# Side-chain replacements in a minibinder against ATP phosphoribosyltransferase

Target, ATP phosphoribosyltransferase: METLSLLLPKGRLQDKVLELLKAVGLSFHFGARSYRPASSDPEISAKILKPQNIASLVALGRHDIGFVGHDWIRELGLDGEDSDLVELRDLGFNPVRIVAAAPDHLVKDGKLSVDGTVVVASEYEKLASEYLAKQSFQSKLVKTFGATEALPPEDADLIIDNTSTGATLASNRLIIIDELLRSTTRLVCHRGVLENPAQKDKLDRMLMLIDSVLAARSKVMVEMNVDRDHLDHLLNELPSMMAPTVSPLSKDAGYAVKVVANAPDIPDLLPRFKEAGGRDILVYRLEKIVP

Starting binder, 88 residues: SEKEREAKELIALLEKMAEVIEKMLQEAKAAGDIDLFYEIKMVRDDVKEILQLVRASPNNLDLAQFLYEKLMKEMDLDIKKEILRRMS

The binder's second helix lay across the site. Its first turns met target K47, N53, L57, R62 and H63, its middle covered target Y35 and L49 beside the basic K10 and K50, and its far end reached the target loop from T144 to A147. Binder residues 74 to 79 lay along another target loop, A32 to R36. All structures and binding outcomes described here were computed, not measured.

## M42L

The M42L variant was predicted to engage the target far less strongly than the starting sequence did. M42, midway along helix 2, had nestled among target K10, Y35, L49 and K50, whereas leucine gave no reliable binding pose. A shorter, branched side chain probably could not match methionine's flexible reach. M42 stayed.

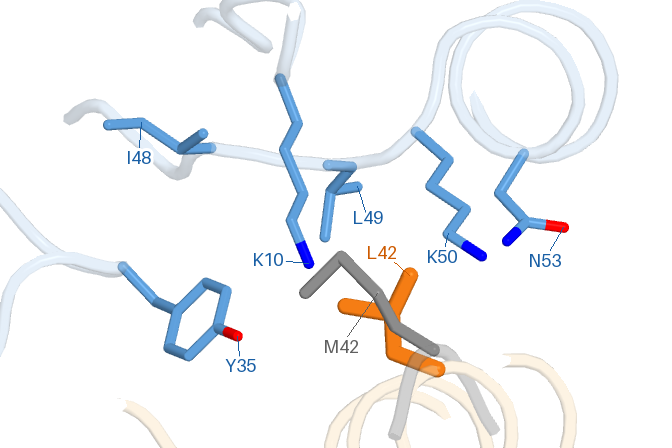
M42L among target K10, Y35, L49 and K50, with the old side chain gray, the new one orange and target residues blue. These views use one predicted model apiece and draw its polar contacts as dashes; the discussion ignores those that don't recur across predictions.

## K48F

With K48F, the modelled binder outperformed the parent sequence, the best design up to that point. Both side chains rested against target F145 from helix 2, but an aromatic ring plausibly offered it a broader nonpolar surface than lysine had. K48F was carried forward.

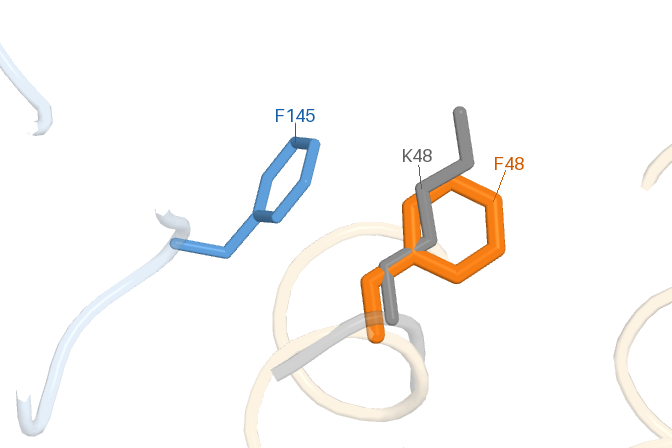
K48F beside target F145.

## E49R/E74T

Predicted engagement faded sharply with E49R/E74T. E49 had lain along target F145 to A147, and E74 in helix 3 had made a backbone hydrogen bond with target S34. The variant could not be placed with confidence, leaving the charge reversal and the threonine both suspect. Neither was kept.

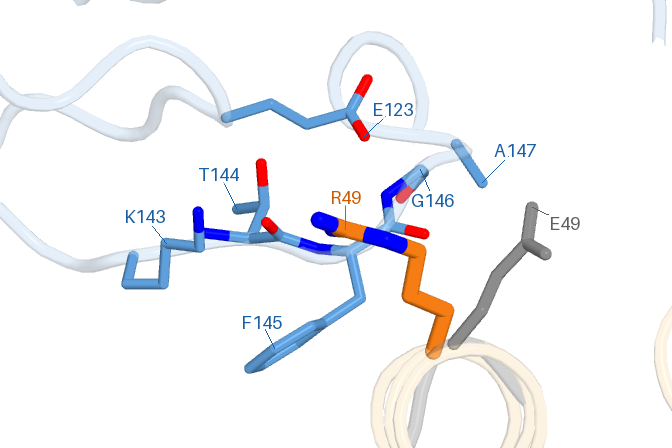
E49R near target F145, G146 and A147, with the variant laid onto the earlier design's pose.

## K41L/L63R

The K41L/L63R variant was computed to bind more strongly than the parent sequence. L63 in helix 3 had lacked a steady partner, while arginine formed a salt bridge with target E149. Position 41 only grazed target N53 before and after. Target K50 also switched its salt bridge from binder D46 to D45. The new charge pair may explain the gain, though neither replacement was tested alone. Both were retained.

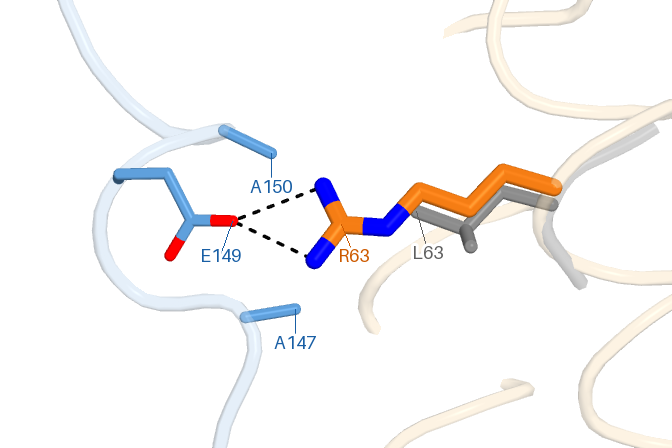
L63R with target A147, E149 and A150.

## E39M/P58V

E39M/P58V outperformed the parent sequence in the predictions. E39 in helix 2 had touched target Y35 and paired with target R36. Methionine lay against both and reached target K47, while binder D76 and D78 took over the pairing with the arginine and Y38 gained contact with target L49. Position 58 in helix 3 had no steady contact either way, so better packing at 39 seemed the likelier cause. Both replacements joined the parent sequence.

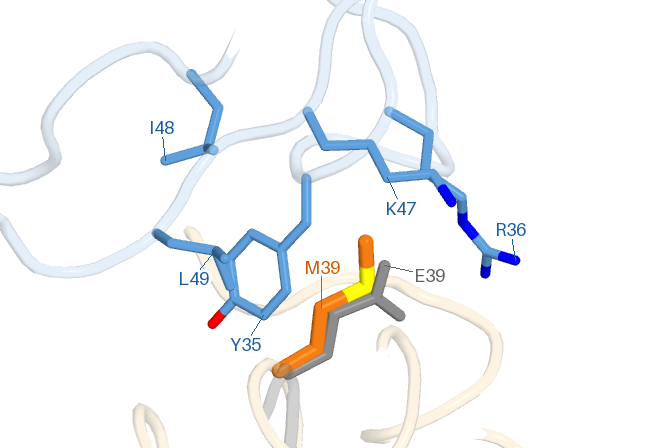
E39M beside target Y35, R36 and K47.

## D35K/M42Q

The D35K/M42Q variant's modelled engagement fell steeply. D35, early in helix 2, had formed a salt bridge with target K47 and a hydrogen bond with target H63; lysine instead leaned on target R62. Q42 hydrogen-bonded to the backbone of target K50 but lost methionine's contacts with target K10, Y35 and I48. Binder Y38, M39 and V43 also shed contacts. Either the reversed charge or the added polarity could have been responsible, and both were dropped.

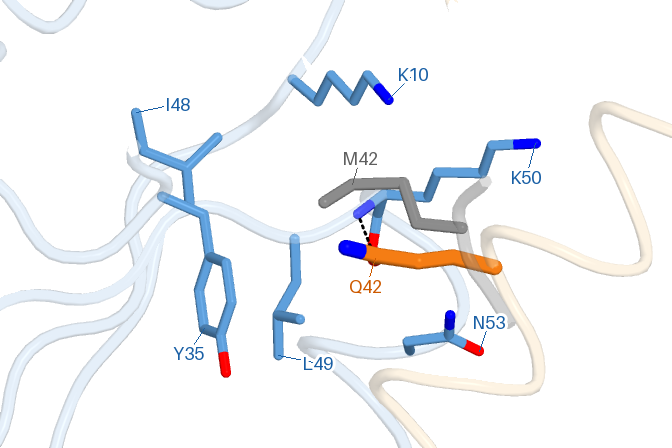
M42Q among target K10, Y35, I48, L49 and K50.

## E49A/D76K

The E49A/D76K variant was expected to bind far less strongly than the parent sequence, and no dependable pose emerged. Alanine removed the carboxylate that had hydrogen-bonded to the backbone of target A147. In the binder's loop, D76 had contacted target R33 to Y35 and paired with target R36, so lysine may have been repelled by the arginines. Neither replacement advanced.

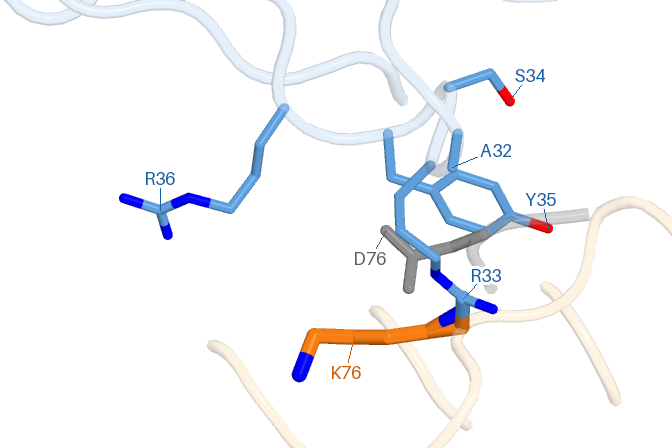
D76K beside target residues A32 to R36.

## M39E/L77E

With M39E/L77E, the modelled binder underperformed the parent sequence. E77 in helix 4 preserved leucine's packing and backbone hydrogen bond with target A32. E39 regained its salt bridge with target R36 but lost contact with target K47, and the contacts that Y38, D76 and D78 had gained alongside M39 disappeared. This reversal supported methionine at 39 without isolating it. The parent sequence stood.

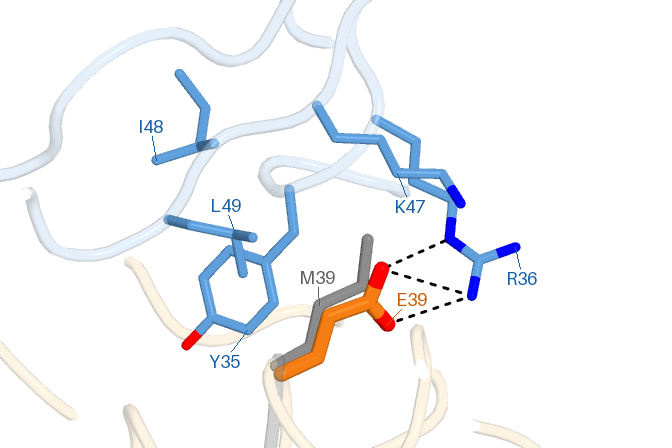
M39E with target Y35, R36 and K47.

## Y38T/L53Y

Computed engagement dropped markedly with Y38T/L53Y. On helix 2, Y38 had spanned target L49, N53 and L57, and L53 had touched target A147. Threonine may have left a gap, or tyrosine may have crowded the target loop, but the pose was too uncertain to tell. Both were discarded.

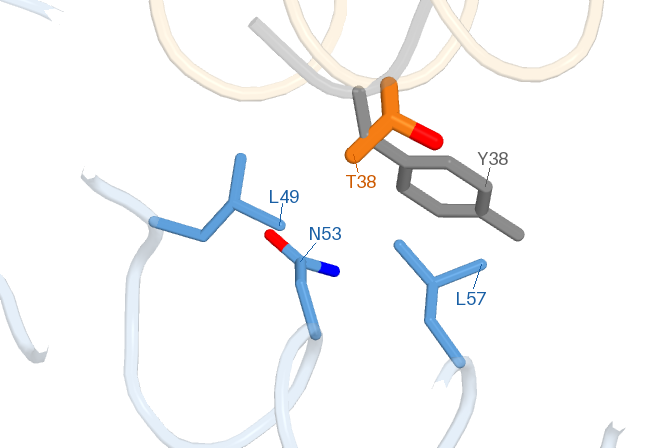
Y38T facing target L49, N53 and L57.

## F48L/A56L

The F48L/A56L variant was predicted to engage much less strongly than the parent sequence. L48 still met target F145, and L56, at the end of helix 2, pressed against target A150, L151 and D155, which alanine had only brushed. However, binder Q52 lost its contact with target T144 and its hydrogen bond to the backbone of target F145. Added bulk may have displaced the helix, and losing the ring may also have mattered. Neither was kept.

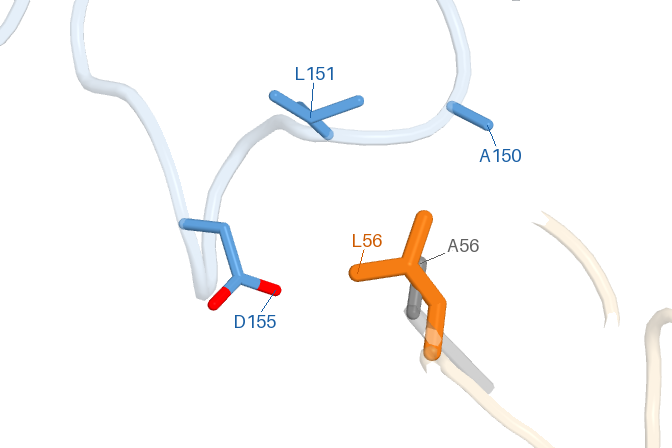
A56L beside target A150, L151 and D155.

## Q52S/I79L

Q52S/I79L fell far short of the parent sequence in the predictions. Q52, late in helix 2, had touched target T144 and L151 and hydrogen-bonded to the target backbone from F145 to A147. Serine, apparently too short, made only glancing contact with target L151. In helix 4, L79 lost isoleucine's hold on target Y35, and binder M39, V43 and E49 also lost contacts. Both replacements were set aside.

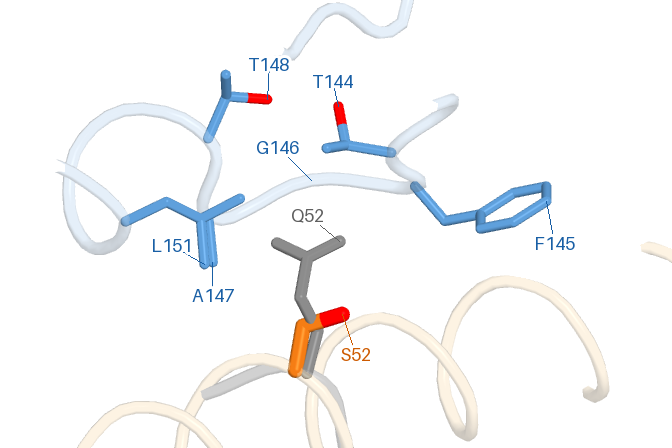
Q52S near target T144 to T148 and L151.

## D45H/F48R

The D45H/F48R variant's expected engagement weakened greatly, and its placement was unresolved. D45 in helix 2 had paired with target K50 and, like F48, rested on target F145. Removing an acid and adding a positive charge near that lysine was plausibly unfavorable, as was giving up the phenyl ring. D45 and F48 remained.

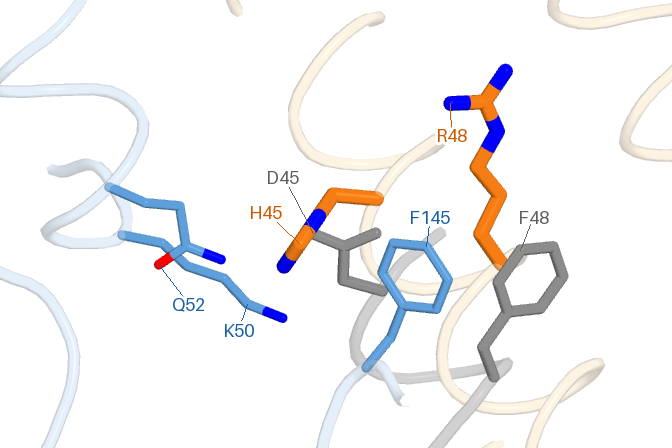
D45H/F48R with the target's K50, Q52 and F145.

## Y38M

The Y38M variant was computed to bind less strongly than the parent sequence. Methionine reached the same target residues, L49, N53 and L57, so the contacts alone did not explain the decline. A flat, rigid ring may have fitted this surface better than a flexible chain. Y38 was retained.

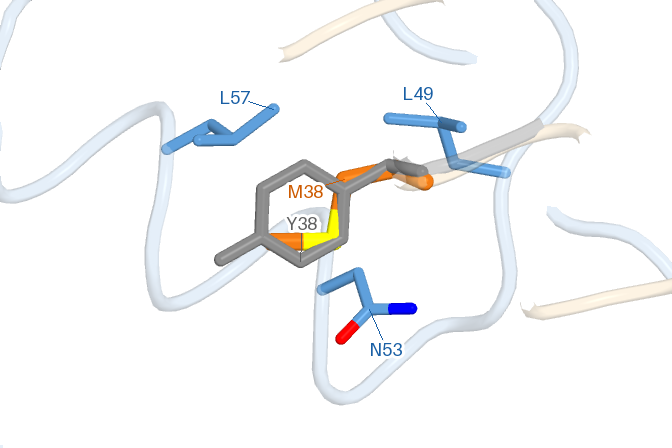
Y38M facing target L49, N53 and L57.

## M39E/A56Q

With M39E/A56Q, the modelled binder greatly underperformed the parent sequence and had no convincing pose. It gave up the methionine that had covered target Y35, R36 and K47, and added bulk near target A150, L151 and D155. The loss exceeded that of M39E/L77E, suggesting, as A56L had, that position 56 had little room. Neither replacement was adopted.

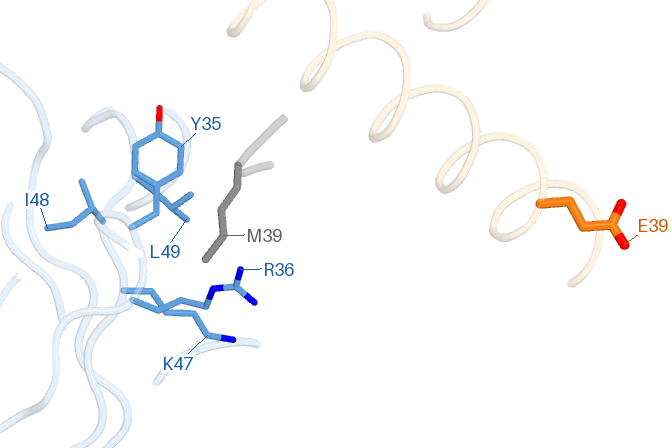
M39E near target Y35, R36 and K47, with the variant superimposed on the earlier design's pose.

## Q52Y/I79L

Predicted engagement declined steeply with Q52Y/I79L, and no trustworthy complex was obtained. Tyrosine probably could not reproduce the glutamine amide's hydrogen bonds to the target backbone at F145 to A147. Because I79L accompanied both replacements of Q52, disturbed packing against target Y35 could also have contributed each time. The parent sequence was unchanged.

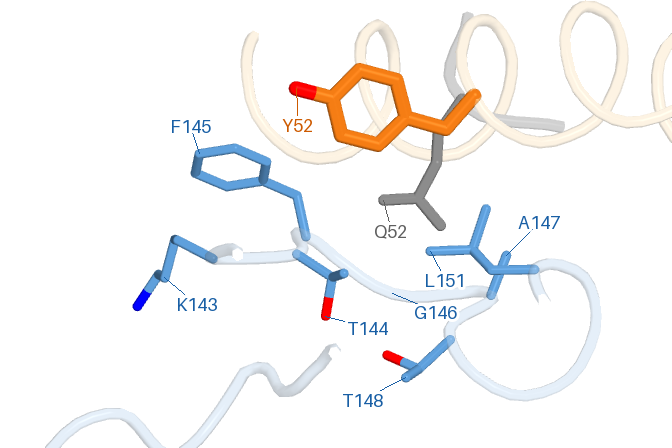
Q52Y beside target K143 to T148 and L151.

## Y38S/M39I

The Y38S/M39I variant was expected to engage far less strongly than the parent sequence. Serine scarcely reached target L49, N53 and L57, while isoleucine kept only target Y35. Binder M42, V43 and D76 lost contacts too, suggesting that shorter side chains here loosened the surrounding interface. Neither was carried forward.

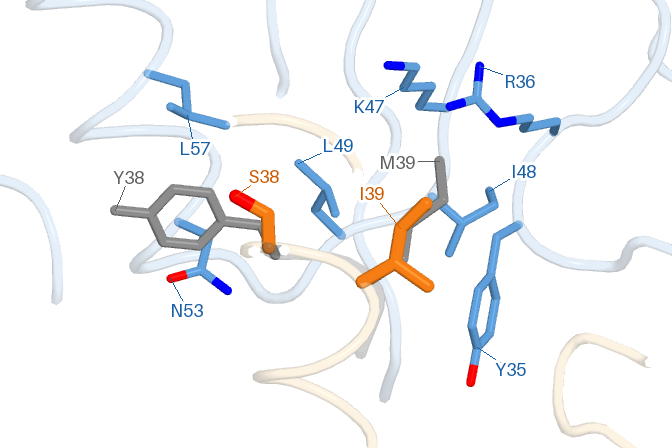
Y38S/M39I with target Y35, R36, K47, L49, N53 and L57.

## E39M/K41L/K48F/P58V/L63R

The best design combined these replacements. It ranked far above the start in predicted binding, and its interface was modelled with confidence.

Final binder: SEKEREAKELIALLEKMAEVIEKMLQEAKAAGDIDLFYMILMVRDDVFEILQLVRASVNNLDRAQFLYEKLMKEMDLDIKKEILRRMS

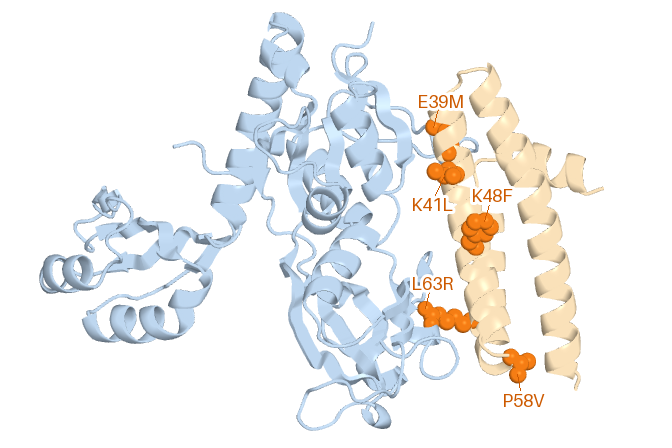
The final complex, with the target pale blue, the binder pale orange and side chains that differ from the start as orange spheres.

The predictions favored a nonpolar center on helix 2: an aromatic ring at 38 over target L49 and L57, long unbranched methionines at 39 and 42 around target Y35, and phenylalanine at 48 against target F145. Single replacements supported the choices at 38, 42 and 48; other preferences rested on paired replacements and contacts.

Around that center, the favored design held the backbone of target F145 to A147 with E49 and Q52, and set I79 against target Y35. Acids at 35, 45, 46, 76 and 78 met the target's lysines and arginines, while R63 met target E149. The predictions argued against positive charge at 35, 49 or 76, small side chains at 38, branched or polar ones at 39 and 42, replacing Q52, and extra bulk at 56.